# Editing a nanobody against a DUF397 domain protein

The surface covered by this nanobody had two main parts: a proline-rich loop near the target's N-terminus, and a short strand offering backbone hydrogen bonds. The target was a DUF397 domain-containing protein from Actinomycetes. All structures and binding changes came from a computer model's assessment of each variant's interface, and none was measured.

Target sequence: MPPSVPPTLGELSWRVARHCDAGNCVRVAPSGNMIVVGDSKNPEGPTLAYDRAEWKTFVEGIRQGDFDDL

Starting nanobody: QVQLQESGGGLVQTGGSLRLSCKASGRTSNIIAMAWSRQAPGKQREFVASIRVSGGSTYYSGSVKGRFTVSRDNAKETVYLQMNDLKPEDSAVYYCAAQTATPLGGAYLLTTYWGRGTQVTVSS

A model of the two together, with the target as the first chain:
Amino acid sequence: MPPSVPPTLGELSWRVARHCDAGNCVRVAPSGNMIVVGDSKNPEGPTLAYDRAEWKTFVEGIRQGDFDDL
Amino acid sequence: QVQLQESGGGLVQTGGSLRLSCKASGRTSNIIAMAWSRQAPGKQREFVASIRVSGGSTYYSGSVKGRFTVSRDNAKETVYLQMNDLKPEDSAVYYCAAQTATPLGGAYLLTTYWGRGTQVTVSS
């Protein structure tokens, strides 16, 4: 049975951070029940898909400073 | 790990029709979608149409909707693009793509494989 992960071919609304100059940024897009993470400088390259709950937890961690020492 | 072979390109007059085929081979069990994109000289590659393996849902770019039909033969791992009412602006190299999904713990790695392309030329 094929995975239920939605495909990313040609239909995604990619977003980068507001201050992304030069186009070399992490880019993200929703796709169904998933958030897809990729690389704006390699738009045909591989990506990772996370469910929305995992994404929400990650964003909350960012807001709380959990990754500031990286 | 996935190889794609396009066929069916050629020269056709405005208003004509053409049918492209693309056969996937190799490690095809993880394919979740197949698609067509195209690239005209001096332009970026643009999405044309896609079809999901599960459920057979299709998506089309606005420029081809109503004229092109994507379909898939599941038993043969082959995707088709039926192109009707062709216009000179449809001239391009057409590329087949397949996207695989590989589980990685709690996430999926999504990888896109591309064919070598087939030329479609629409004359006036």

Numbering is sequential along each chain, not by an antibody scheme. Initially, binder Tyr108 and Leu110 in CDR3 paired their backbones with target Ala49 and Thr47. Binder Ile32, Ala33 and Arg52 met target Pro7, while binder Ala35, Phe47, Gln99 and Thr112 surrounded target Leu9.

## 1. p.Ala101Gly/p.Gly106Tyr

For the p.Ala101Gly/p.Gly106Tyr variant, predicted affinity declined from the start. Binder position 101 had no stable contact either way. Tyr106 leaned on target Glu54, which glycine had only grazed, but binder Leu110 lost target Val36. Relocating a glycine may have disturbed the shape of CDR3.

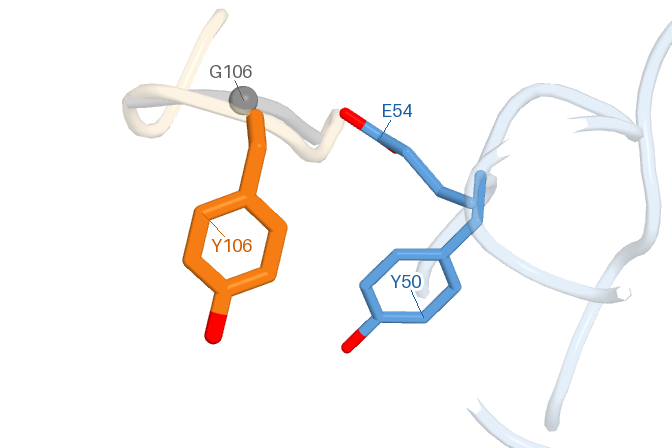
Binder p.Gly106Tyr with target Tyr50 and Glu54; the old side chain is gray, the new one orange and the target residues blue. The close-ups each come from a single predicted structure, whose polar contacts are dashed; the description keeps to bonds found in a majority of the models.

## 2. p.Ala101Met/p.Thr112Ser

The p.Ala101Met/p.Thr112Ser edits weakened predicted binding. Binder Met101 found no lasting partner, and Ser112 only brushed target Leu9, where threonine had packed. Contacts with target Pro7 and Val5 were lost elsewhere. Threonine's methyl group may have mattered, though neither edit was tested alone.

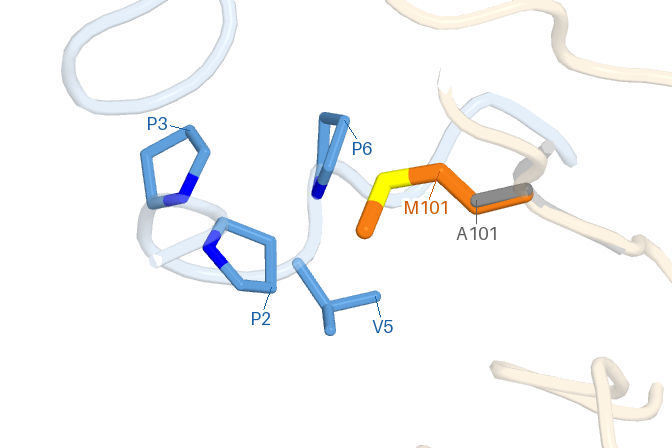
Binder p.Ala101Met with target Pro2, Pro3, Val5 and Pro6.

## 3. p.Ile32Lys

With the working design as the baseline, p.Ile32Lys lowered predicted affinity. Isoleucine had rested against target Val5 and Pro7, whereas lysine hardly reached Val5. A flexible, charged side chain probably suited this nonpolar patch poorly.

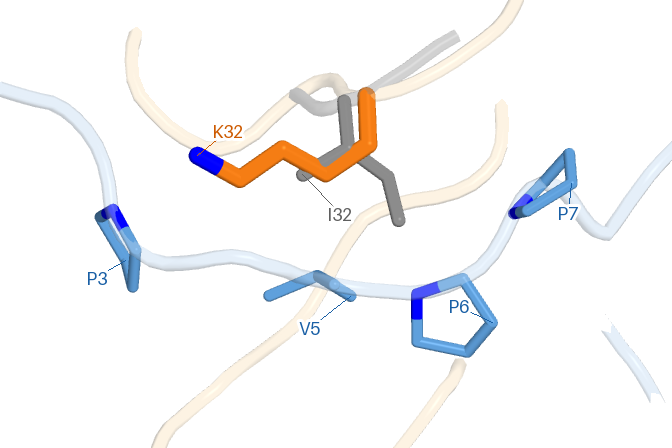
Binder p.Ile32Lys with target Pro3, Val5, Pro6 and Pro7.

## 4. p.Thr102Leu/p.Leu110Phe

For p.Thr102Leu/p.Leu110Phe, computed affinity fell steeply. Binder Thr102 had made no steady contact, while Leu110 had touched target Val36 and Ala49 and paired with Thr47. The variant could not be placed reliably on the target, so no new contacts explained the drop.

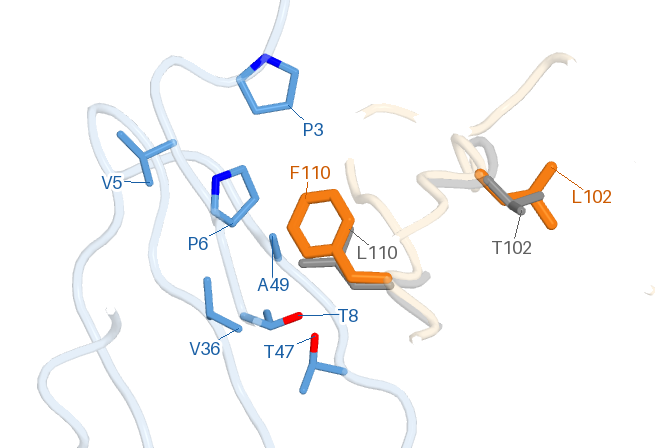
Binder p.Thr102Leu/p.Leu110Phe with target residues including Val36, Thr47 and Ala49.

## 5. p.Ser50Gly

The p.Ser50Gly edit strengthened predicted binding. Binder Ser50, in CDR2, had only grazed target Leu9, and glycine made no steady contact. However, binder Tyr59 and Ala97 now packed against that leucine, and Tyr59 hydrogen-bonded to its backbone. Removing the serine side chain plausibly let its neighbors close in. This became the working design.

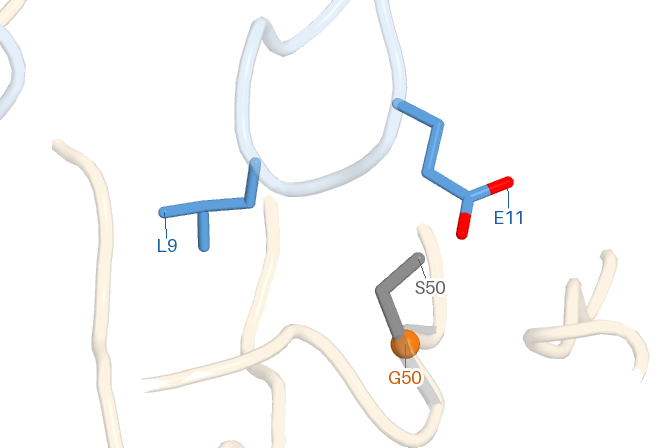
Binder p.Ser50Gly with target Leu9 and Glu11.

## 6. p.Ala33Pro/p.Leu110Asp

Against the new working design, p.Ala33Pro/p.Leu110Asp sharply lowered predicted affinity. Binder Ala33 had contacted target Pro7, and binder Leu110 had lain against target Ala49. No trustworthy arrangement emerged for the variant. Proline could have strained CDR1, or aspartate could have put a charge in nonpolar surroundings.

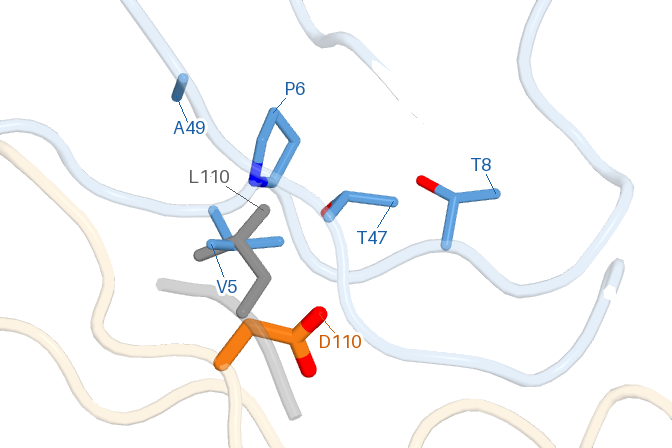
Binder p.Leu110Asp with target Val5, Pro6, Thr8, Thr47 and Ala49.

## 7. p.Gln99Glu/p.Thr111Val

For the p.Gln99Glu/p.Thr111Val variant, modelled affinity improved. Binder Glu99, in CDR3, kept glutamine's hydrogen bonds to the side chain and backbone of target Thr8, added one to the target Leu9 backbone, and reached target Pro7. Binder position 111 only skimmed target Pro46 before and after. A carboxylate accepts hydrogen bonds well from backbone NH groups, which could explain the gain, but the edits were not separated. Both were carried forward.

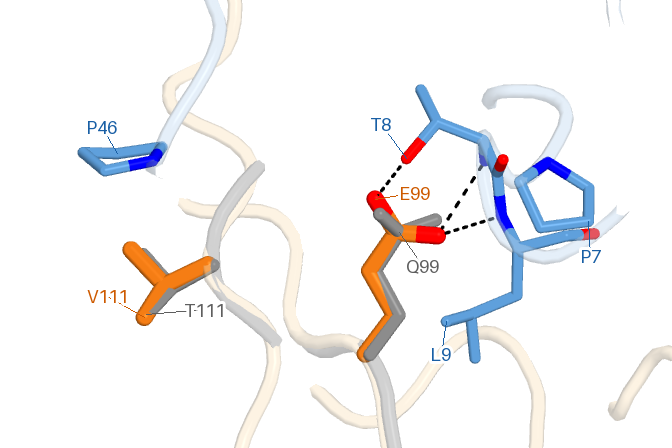
Binder p.Gln99Glu/p.Thr111Val with target Pro7, Thr8, Leu9 and Pro46.

## 8. p.Ile31Leu/p.Tyr108Glu

The p.Ile31Leu/p.Tyr108Glu edits greatly weakened predicted binding. Binder Glu108 retained the backbone bond to target Ala49 but lost tyrosine's packing against target Pro3 and Met34. Binder Leu31 gave up a faint touch on target Pro2, and binder Ile32 left target Pro3 and Pro7. Trading an aromatic ring for a charge beside nonpolar residues was a plausible cost.

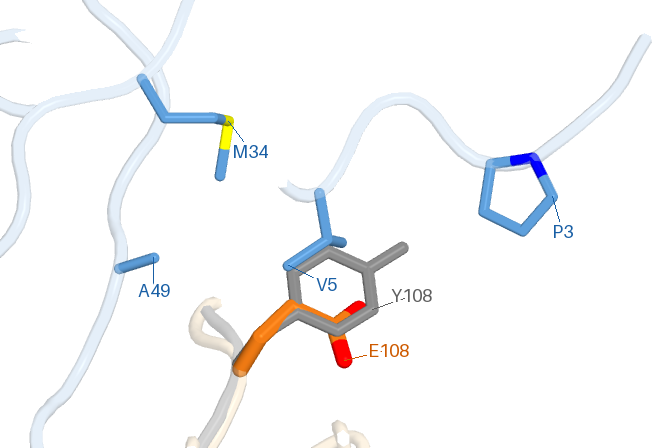
Binder p.Tyr108Glu with target Pro3, Val5, Met34 and Ala49.

## 9. p.Ala101Leu

Relative to the working design, p.Ala101Leu lowered expected affinity. Binder Ala101 had by now settled against target Pro3, and leucine met target Val5 instead. Other binder residues lost contacts with target Pro2, Pro3 and Ala49, suggesting that the larger side chain shifted the fit.

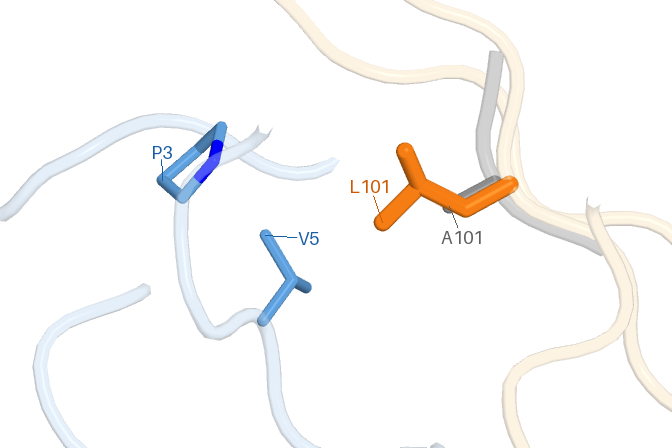
Binder p.Ala101Leu with target Pro3 and Val5.

## 10. p.Glu99Tyr

For p.Glu99Tyr, predicted affinity dropped sharply. Tyrosine kept the hydrogen bond to the target Thr8 backbone but lost those to its side chain and to the target Leu9 backbone. Binder Ala33 and Ala35 also came away from target Pro7 and Leu9. The ring was probably too bulky, and its hydroxyl a poor substitute for the carboxylate.

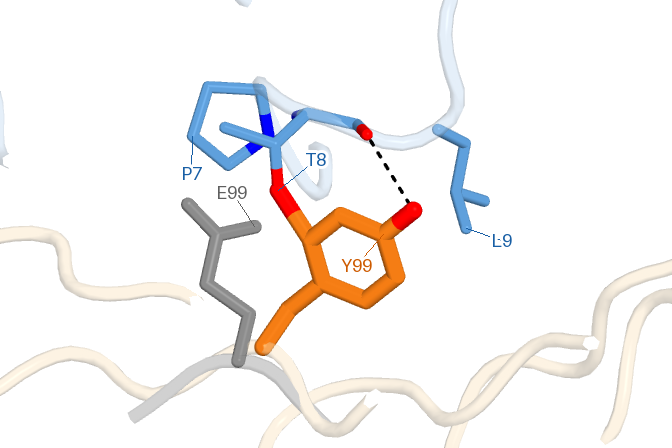
Binder p.Glu99Tyr with target Pro7, Thr8 and Leu9.

## 11. p.Leu109Phe/p.Leu110Ile

The p.Leu109Phe/p.Leu110Ile pair weakened computed binding. Binder Phe109 kept target Leu48 and added Pro46. Binder Ile110 held its backbone bond but packed against target Thr8 instead of Ala49. Elsewhere, contacts with target Pro7 and Leu9 disappeared, including the hydrogen bond from binder Tyr59. Extra contact near the strand apparently came at the loop's expense.

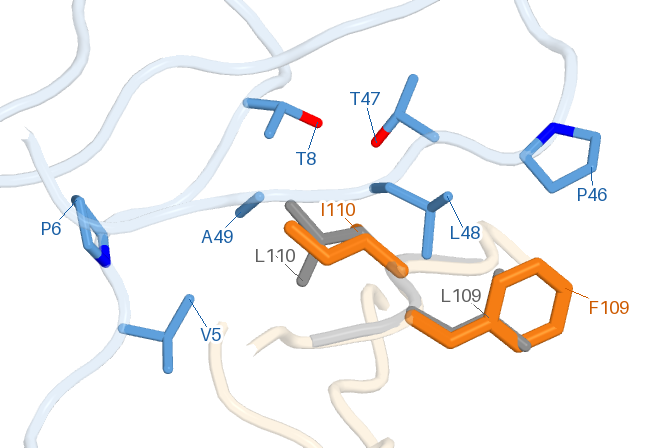
Binder p.Leu109Phe/p.Leu110Ile with target residues including Thr8, Pro46, Leu48 and Ala49.

## 12. p.Leu110Phe

Compared with the working design, p.Leu110Phe kept predicted affinity near baseline. Phenylalanine preserved the contacts with target Thr47 and Ala49 and added Val5 and Thr8 without clear benefit, so leucine stayed. This tolerance suggested that phenylalanine alone did not explain trial 4, although the surrounding sequence had since changed.

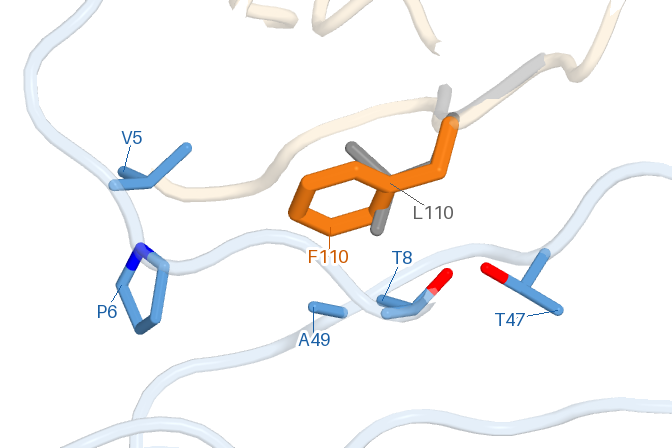
Binder p.Leu110Phe with target Val5, Pro6, Thr8, Thr47 and Ala49.

## 13. p.Leu109Pro

For the p.Leu109Pro variant, expected affinity declined steeply. Binder Leu109 had sat against target Leu48, and the variant's placement was too uncertain to interpret. Proline restricts the backbone, so it probably distorted the CDR3 segment that paired with the target strand.

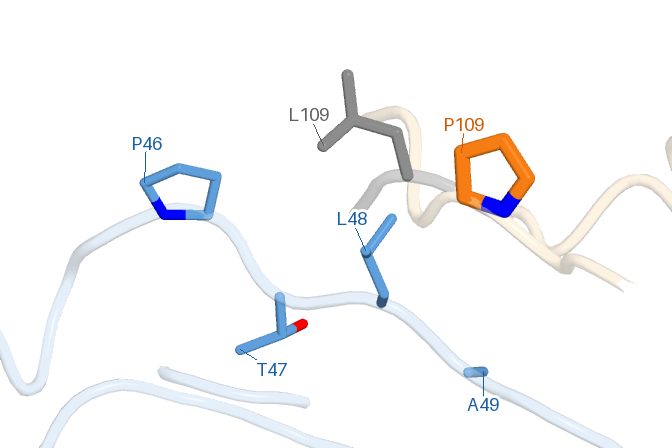
Binder p.Leu109Pro with target Pro46, Thr47, Leu48 and Ala49.

## 14. p.Ile31Leu/p.Ala35Gly

The p.Ile31Leu/p.Ala35Gly edits strengthened modelled binding, and both joined the working design. In CDR1, Leu31 lost isoleucine's marginal contact with target Pro2, and Gly35 only grazed target Leu9, where alanine had packed. Other contacts were lost too, so the contacts did not explain the gain. The presence of Leu31 here did point toward Glu108 as the liability in trial 8.

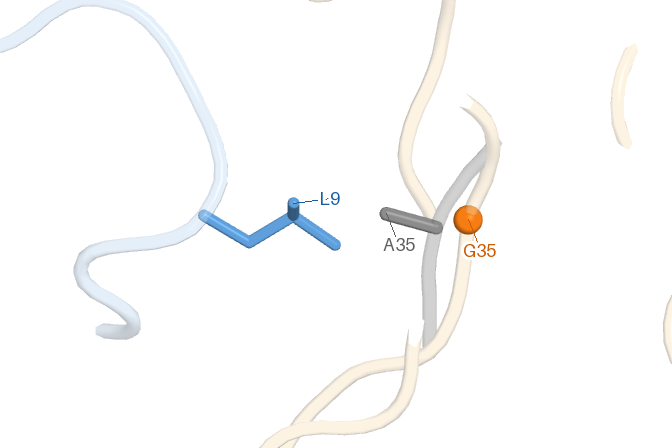
Binder p.Ala35Gly with target Leu9.

## 15. p.Ile32Trp/p.Gly106Tyr

With that working design as the baseline, p.Ile32Trp/p.Gly106Tyr greatly lowered predicted affinity. Binder Trp32 spread beyond target Pro7 to Pro3, Val5 and Pro6, and binder Tyr106 again met target Glu54. However, binder Tyr59 and Glu99 both lost their hydrogen bonds to the target Leu9 backbone. The added bulk may have displaced the loop, though neither edit could be singled out.

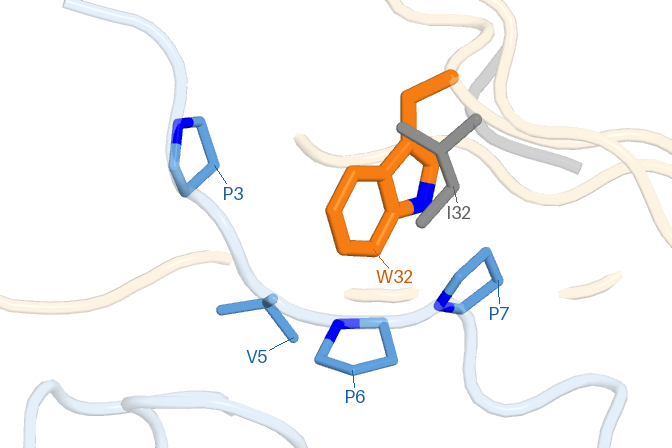
Binder p.Ile32Trp with target Pro3, Val5, Pro6 and Pro7.

## 16. p.Gly35Leu/p.Tyr108Ile

For p.Gly35Leu/p.Tyr108Ile, computed affinity fell sharply. Binder Leu35 pressed against target Leu9, while binder Ile108 kept target Met34 and the Ala49 backbone bond but lost Val5. Binder Ile32 and Ala33 both left target Pro7. Crowding at position 35, loss of the ring at 108, or both could have been responsible.

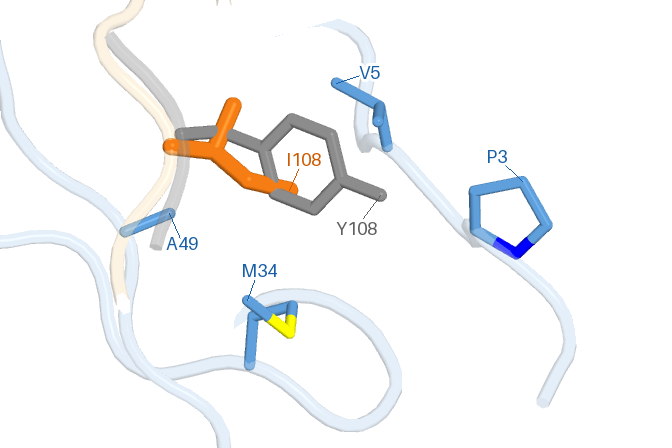
Binder p.Tyr108Ile with target Pro3, Val5, Met34 and Ala49.

## The final design and what this target wants

The best design came from trial 14 and carried p.Ile31Leu/p.Ala35Gly/p.Ser50Gly/p.Gln99Glu/p.Thr111Val. Its predicted binding was far stronger than that of the starting nanobody.

Final sequence: QVQLQESGGGLVQTGGSLRLSCKASGRTSNLIAMGWSRQAPGKQREFVAGIRVSGGSTYYSGSVKGRFTVSRDNAKETVYLQMNDLKPEDSAVYYCAAETATPLGGAYLLVTYWGRGTQVTVSS

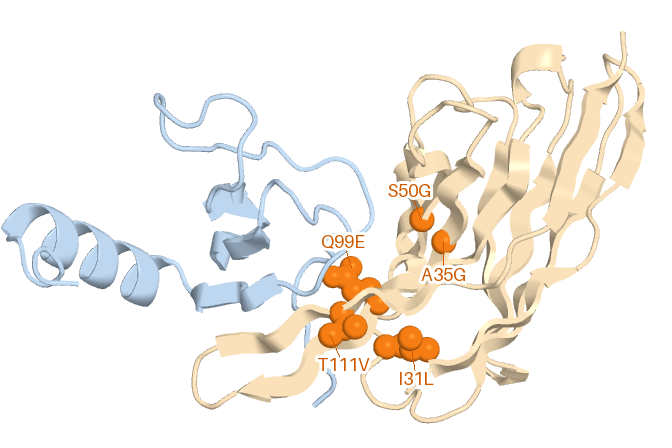
The whole final complex, with the target pale blue, the binder pale orange and side chains that differ from the start as orange spheres.

The predictions favored a binder that held both the loop and the strand. Around target Leu9, that meant glycines at binder positions 35 and 50, packing from Phe47, Tyr59 and Ala97, and hydrogen bonds to the target backbone from Tyr59 and Glu99. Target Pro7 was best served by modest nonpolar side chains, binder Ile32 and Ala33.

Along target Thr47 to Ala49, the predictions favored backbone pairing with CDR3, with an aromatic Tyr108, leucine at 109, and leucine or phenylalanine at 110. Binder Arg45 also formed a salt bridge with target Glu44, though no edit tested it.

The predictions disfavored charges at binder positions 32, 108 and 110, proline in the pairing segment, replacement of Ala101, and added bulk at 32, 35, 99 or 106, although several of these cautions rested on paired edits. Extra packing was generally a poor trade when it cost hydrogen bonds to the target loop.